Swapping residues in a minibinder against a bacterial RidA family protein

The target, a RidA family protein: MPPSLGDSSASAYSHGVRVGDMLFLAGHTGTAENEPTNFDTQARRAFAQLEAVLKTAGGSLNDIVTMTVFITDVRLGPEFLKIRKEILGRDFPASALIGVSRLMPVDGLLEIQAIAVLPCRDTATR

The starting binder, 66 residues long: SREEFDAVLKRSREILAIVGGMQPPSQREILIKKVIQAAIRPYAHAHGLKPEEVKVDVDAIARALQ

Predicted complex (target, then binder):
Amino acid sequence: MPPSLGDSSASAYSHGVRVGDMLFLAGHTGTAENEPTNFDTQARRAFAQLEAVLKTAGGSLNDIVTMTVFITDVRLGPEFLKIRKEILGRDFPASALIGVSRLMPVDGLLEIQAIAVLPCRDTATR
Amino acid sequence: SREEFDAVLKRSREILAIVGGMQPPSQREILIKKVIQAAIRPYAHAHGLKPEEVKVDVDAIARALQ
């Protein structure tokens, strides 16, 4: 488990599941304990968390083919799109941005779930 | 070449069978193009090529996947 990620065993999930060259990424909220709620910080950390999982599998954010974004206030959608453009640069995934009432944890403003197709390299390690 | 085209098309179909329903129809063209790009990379790697050296008709593959 990448050290930049929390311990998922307490919540009974994996940060990502690899099947062949495909990586099924868990939802990432970018929240942290004892931090003021801030959309920009959470969005950027959520991408950093996704990138950390991808990196352990030999991939990068550019390997994401589809992304679903859950957001508690759709009025923040334009801000999310700006941040995503800055982080990904180009070759964006297919995407949906969906409004939800609330996330887990309760301070979460967004959650990003994705599927990636990894480079065909033998990088699987235990 | 025809072998390149067939290999990339085959892998693209396999990936789309898994992910094709994850996005609404308005995103299907974007998803198909992204999947084709993803399918090129393992072929290029297996043949010692950079992805840009795999010369396939992406639009023809995309039409076959519609």

The site spans strands and loops of the target. The binder's first helix lies against target Met22, Phe24, Ile115 and Val117. A connecting loop reaches target Thr66 and Ala94 to Ala96, and the second helix runs past target Ala94 and Val65 toward Cys120. All structures and outcomes here are computed, so experiments might show something different.

Each variant is made from the baseline, the best design so far, and compared with it. Swaps always refer to binder residues.

Q: Can Ile15Leu, Gln23Val, Ile30Val and Arg41Phe together be regarded as beneficial for engaging the target?

A: No, they are predicted to be detrimental. In the loop, Val23 gives up the hydrogen bonds that glutamine makes to target Thr66, Thr68 and the backbone of Met67 and Ala96. In the second helix, Phe41 trades a salt bridge with target Asp63 for contact with Pro119. Leu15 and Val30 keep their nonpolar partners, and Leu15 adds target Met22. No single swap can be blamed.

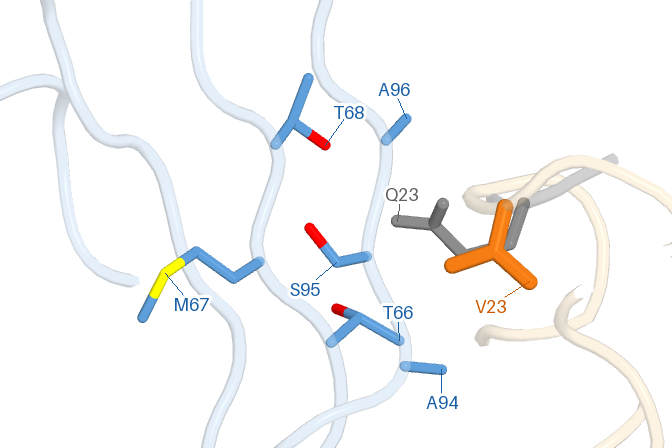
Gln23Val near target Thr66, Thr68 and Ala94, with the old side chain gray, the new one orange and target residues blue. Throughout, dashed lines are the polar contacts of just the one model drawn; the text follows the consensus of the predictions, so the two can differ.

Q: How does predicted affinity change with Gln23Met?

A: It holds steady, and the baseline stays. Methionine loses the loop residue's hydrogen bonds but rests against target Thr66, Ala94 and Ser95. Burying a polar group means stripping away its water, so nonpolar contact may be worth about as much here.

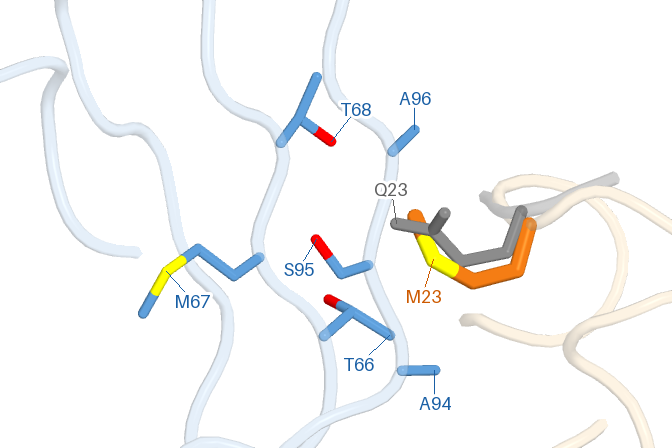
Gln23Met beside target Thr66, Ala94 and Ser95.

Q: Is Leu31Trp likely to gain or lose affinity?

A: It is predicted to lose a great deal. Leu31, in the second helix, sits against target Ala94, and with tryptophan there the binder cannot be placed reliably. The double ring is probably too large for the space.

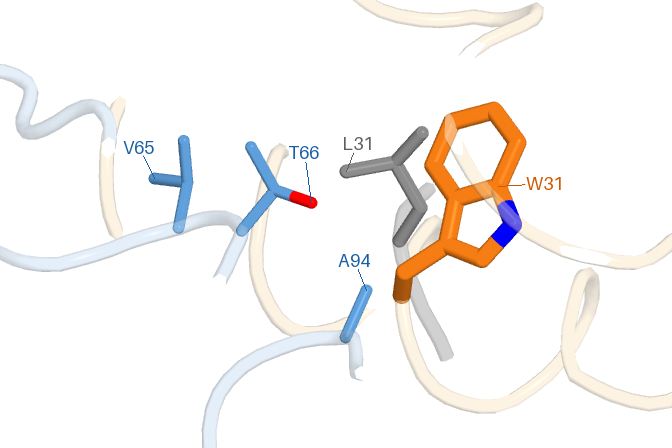
Leu31Trp with target Val65, Thr66 and Ala94.

Q: Should Gln37Lys be considered a gain-of-binding variant?

A: No, predicted binding is about the same, and the swap is not kept. Gln37, in the second helix, only grazes target Asp91. Lysine forms a salt bridge with it, and binder Lys34 also settles against that aspartate. Water may screen the new charge pair enough that it adds little.

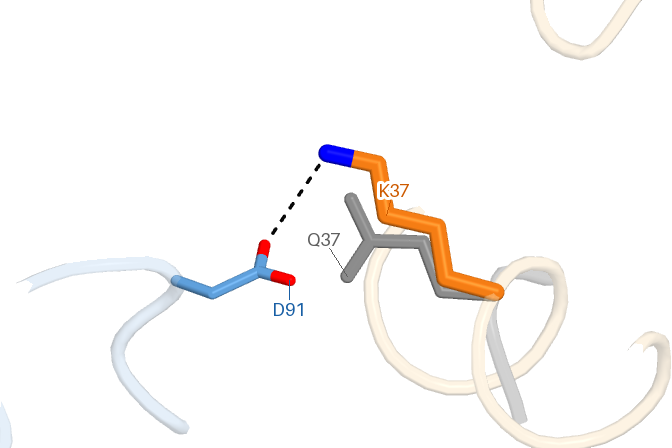
Gln37Lys and target Asp91.

Q: Does Gln37Glu leave affinity intact?

A: Yes, predicted affinity is intact, although glutamate puts a negative charge near target Asp91. Since neither charge matters much, position 37 appears peripheral. The baseline keeps glutamine.

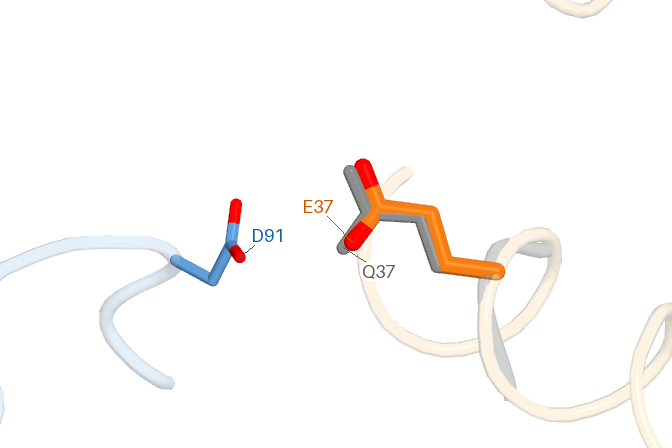
Gln37Glu and target Asp91.

Q: I need a binder at least as good as the baseline. Does Glu29Pro clear that bar?

A: Yes, it is predicted to surpass it, and it becomes the baseline. Neither residue has a lasting target contact, but binder Leu31 now reaches target Val65, and binder Lys34 gains a hydrogen bond to the backbone of target Ile64. Proline restricts the backbone, so early in the second helix it may help position the residues that follow.

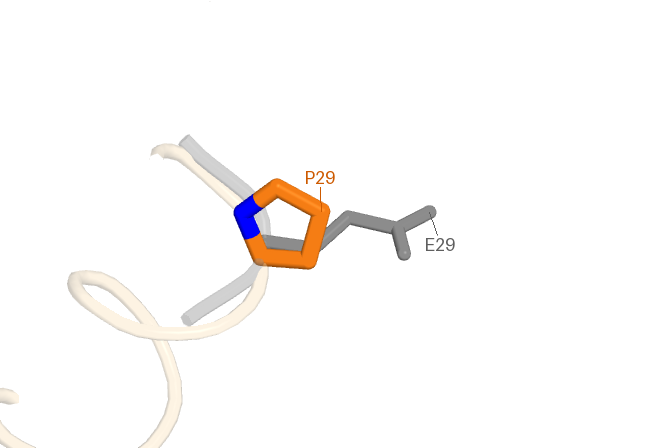
Glu29Pro, with no target residue near enough to draw.

Q: Can Arg11Pro, Leu31Lys, Lys33Gly and Lys34Ile together be regarded as beneficial?

A: No, they are predicted to be highly detrimental, leaving no dependable bound arrangement. In the baseline, Arg11 pairs with target Asp21, Leu31 covers target Val65 and Ala94, and Lys34 hydrogen-bonds to the target backbone at Asn62, Ile64 and Asp91. The swaps remove those polar groups and put a charge on the nonpolar patch. Proline and glycine can also destabilize helices, so several causes are plausible.

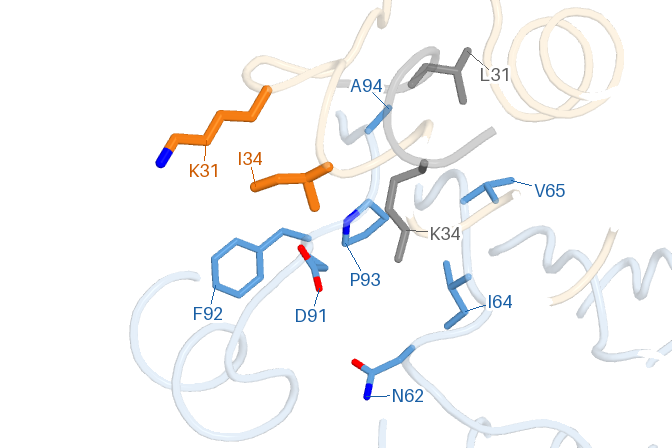
Lys34Ile and Leu31Lys, laid onto the earlier design's pose, near target Asn62, Val65, Asp91 and Ala94.

Q: What happens to predicted affinity with Asp6Glu, Gln27Met, Pro42Gln and His45Ala?

A: It falls sharply. Along the second helix, Met27 loses the hydrogen bond to the backbone of target Ser95, and Ala45 no longer reaches target Cys120. Gln42 gains hydrogen bonds to target Asp21 and the Leu118 backbone, while others shift or vanish elsewhere. Position 6 stays off the interface. The new bonds evidently do not offset the combined cost.

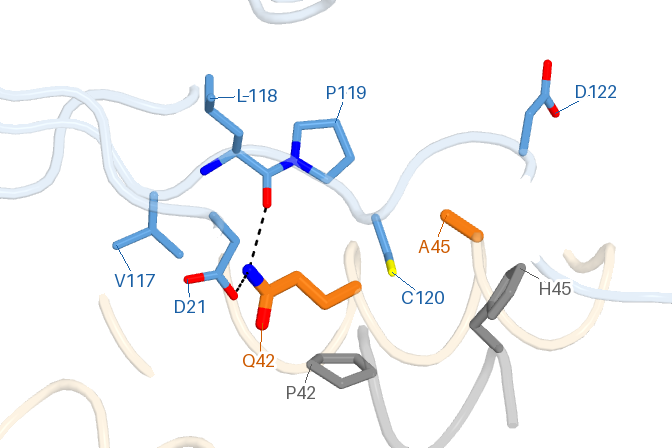
Pro42Gln and His45Ala near target Asp21, Leu118, Pro119 and Cys120.

Q: Is Gln23Phe likely to gain or lose affinity?

A: A large loss is predicted. The ring touches target Thr66 and Ala94 to Ala96, but binder Leu31 leaves target Val65 and binder Lys34 loses its bond to target Ile64. Methionine sheds glutamine's hydrogen bonds without harm, so the likelier problem is a rigid, bulky ring displacing the second helix.

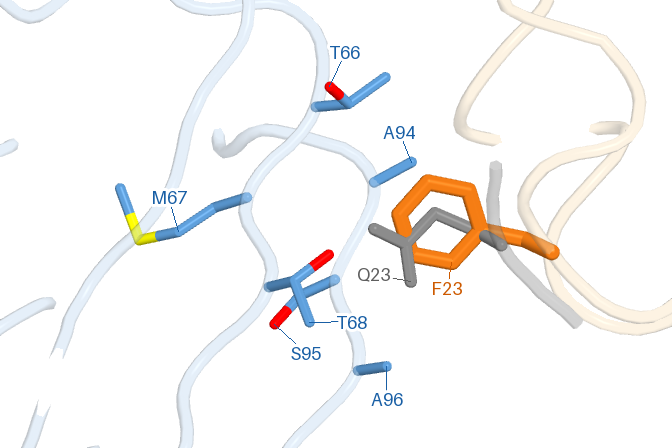
Gln23Phe beside target Thr66, Ala94, Ser95 and Ala96.

Q: Do Ile18Arg, Val19Leu, Gln23Tyr and Ala38Phe make a gain-of-binding variant?

A: No, predicted binding drops steeply, and no convincing complex emerges. In the baseline, Ile18 meets target Met22 and Phe24, Val19 meets target Ile115, and Ala38 meets target Val117. Added charge or bulk could disrupt these nonpolar contacts, and Tyr23 may share phenylalanine's problem, but the effects cannot be separated.

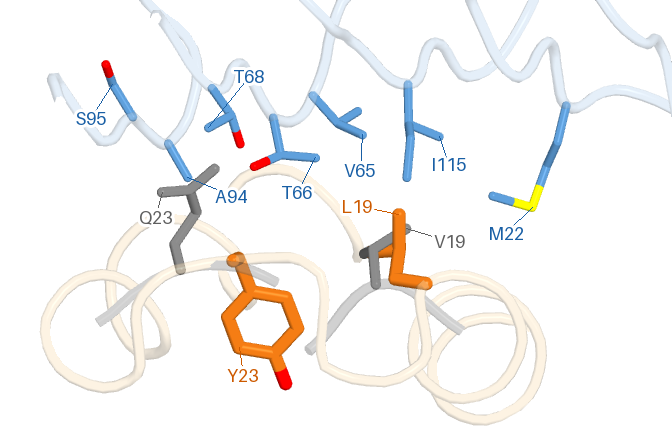
Gln23Tyr and Val19Leu near target Thr66, Ala94 and Ile115.

Q: Does His45Lys leave affinity intact?

A: No, predicted affinity drops. This second-helix residue moves from target Cys120 to Arg121, and binder Lys34 loses its bond to target Ile64. Bringing a positive lysine alongside arginine may be unfavorable.

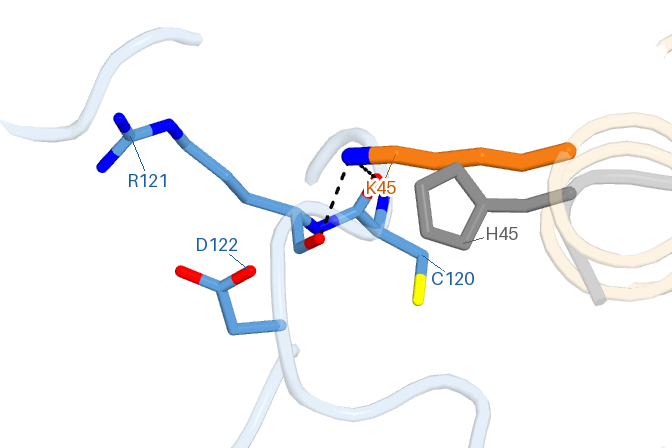
His45Lys with target Cys120, Arg121 and Asp122.

Q: Does a variant with Val19Phe, Pro24Asn, Gln37Tyr and His45Met at least match the baseline?

A: No, it is predicted to fall far short, and its placement on the target is uncertain. Phenylalanine may crowd target Ile115 where Val19 fits, and losing Pro24 may loosen the loop beside target Ser95 and Ala96. The swaps near target Asp91 and Cys120 could also contribute.

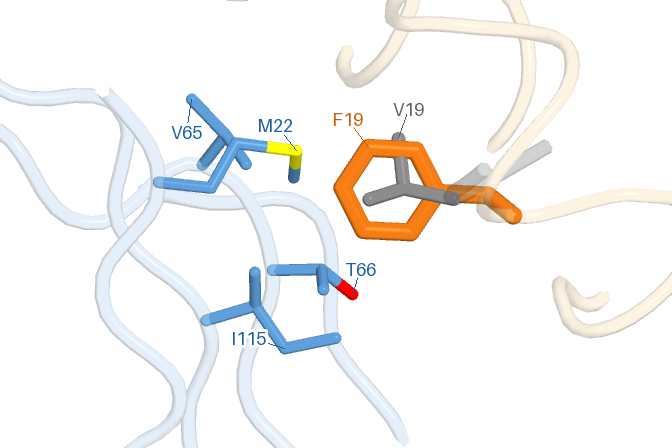
Val19Phe among target Met22, Val65, Thr66 and Ile115.

Q: Can Pro42Val be regarded as beneficial for engaging the target?

A: Yes, it is predicted to be beneficial, and it joins Pro29 in the baseline. Proline only brushes target Cys120, whereas valine nestles against target Asp21, Leu118 and Pro119. Binder Val35 gains contact with target Val65, and binder His45 shifts from target Cys120 to Pro119, though binder Arg41 loses a bond to the target Val117 backbone. Better packing and the removal of a proline from within the second helix could both help.

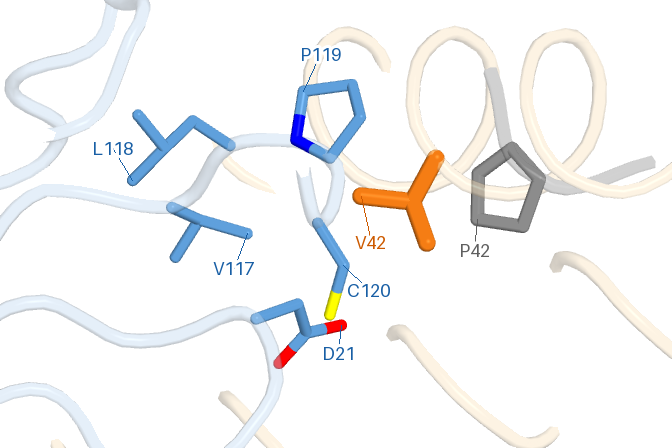
Pro42Val near target Asp21, Leu118, Pro119 and Cys120.

Q: How does predicted affinity change with Gln23Val alone?

A: It holds steady, and the baseline keeps glutamine. Valine retains contact with target Ala94 and Ser95 without the hydrogen bonds, again suggesting that they are dispensable. The first variant's loss may therefore involve its other swaps, although the baseline has since changed.

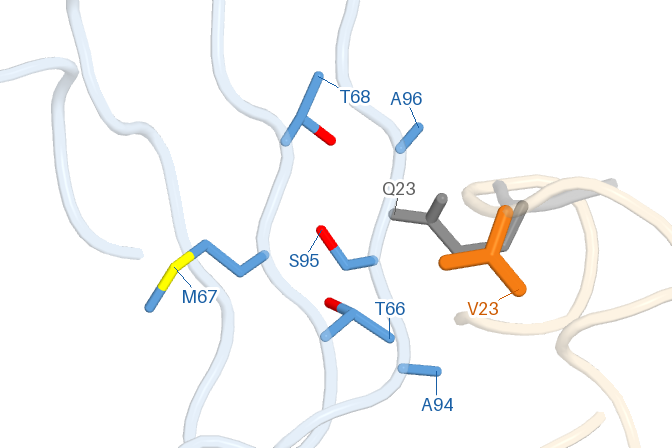
Gln23Val beside target Thr66, Ala94 and Ser95.

Q: Is a variant with Ile18Val, Leu31Phe, Arg41Met and His45Asn likely to gain or lose affinity?

A: It is predicted to lose heavily, with no well-defined binding mode. The replaced residues contact target Met22, Phe24, Val65, Ala94, Asp63 and Pro119. Phe31 is a suspect, given the result with tryptophan, but this variant does not isolate it.

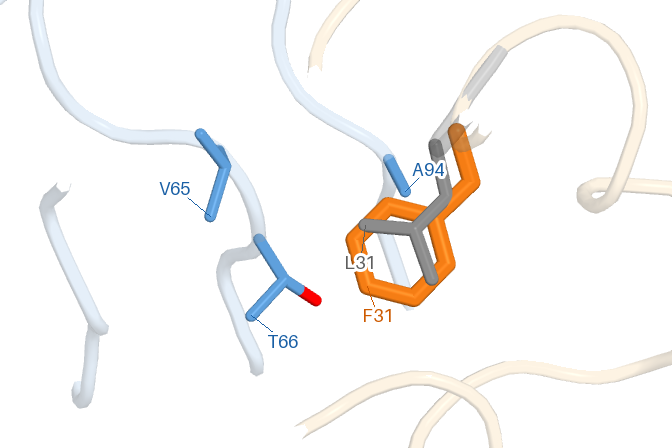
Leu31Phe with target Val65, Thr66 and Ala94.

Q: Should Ile18Trp be considered a gain-of-binding variant?

A: No, it is predicted to lose binding. From the first helix, tryptophan touches target Met22 and Phe24 just as isoleucine does, while binder Val35 loses contact with target Val65. The larger ring may shift the binder, though the contacts do not fully explain the loss.

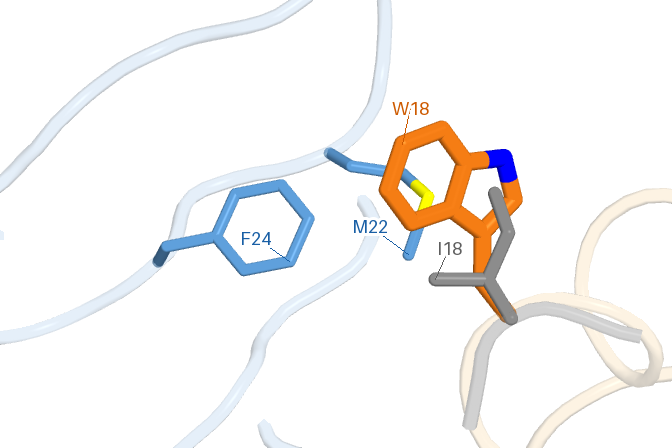
Ile18Trp with target Met22 and Phe24.

Q: Do Phe5Arg, Met22Leu, Gln23Met and Arg41Asn together leave affinity intact?

A: Predicted affinity actually increases, and all four enter the baseline. Met23 lies against target Thr66, Ala94 and Ser95, and binder Val19 gains contact with Thr66. Yet Leu22 only skims target Ile115, Asn41 loses the salt bridge to target Asp63, and Arg5 stays off the interface. The contacts do not readily explain the gain, and Gln23Met alone is neutral in the starting design, so the credit belongs to the set.

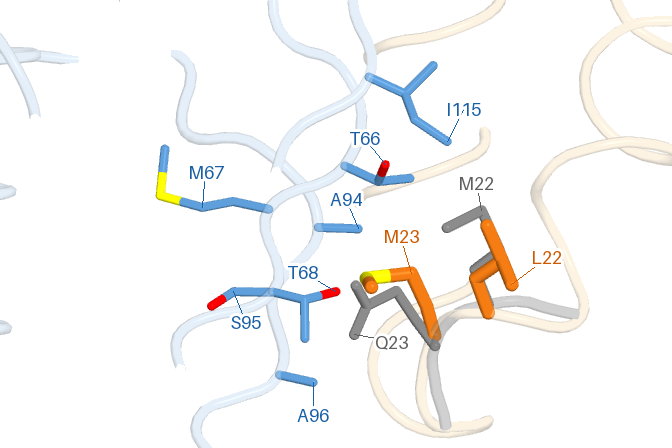
Gln23Met and Met22Leu near target Thr66, Ala94, Ser95 and Ile115.

The best design carries Phe5Arg, Met22Leu, Gln23Met, Glu29Pro, Arg41Asn and Pro42Val. It is predicted to be far better than the start, with a confidently modelled interface.

Its sequence: SREERDAVLKRSREILAIVGGLMPPSQRPILIKKVIQAAINVYAHAHGLKPEEVKVDVDAIARALQ

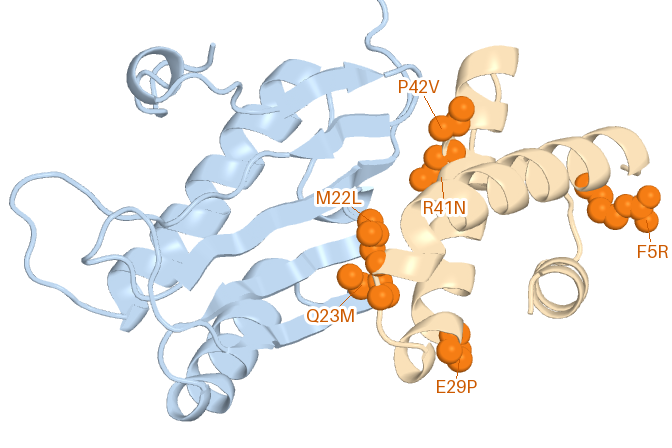
The final complex, with the target pale blue, the binder pale orange and side chains that differ from the start as orange spheres.

The predictions favor modestly sized nonpolar side chains along this target: binder Ile18 on target Met22, Val19 on target Thr66 and Ile115, Leu31 on target Val65 and Ala94, and Val42 on target Leu118 and Pro119. They also favor Pro29, apparently for its effect on shape. Binder Ile15 and Ala38 cover target Val117, Arg11 pairs with target Asp21, and Gln27 and Lys34 bond to the target backbone, though none of these is tested alone.

Binder position 23 accepts glutamine, methionine or valine, position 37 tolerates either charge, and the salt bridge at 41 is not essential. The predictions argue against lysine at 45 and against large aromatic rings at 18 and, above all, at 23 and 31.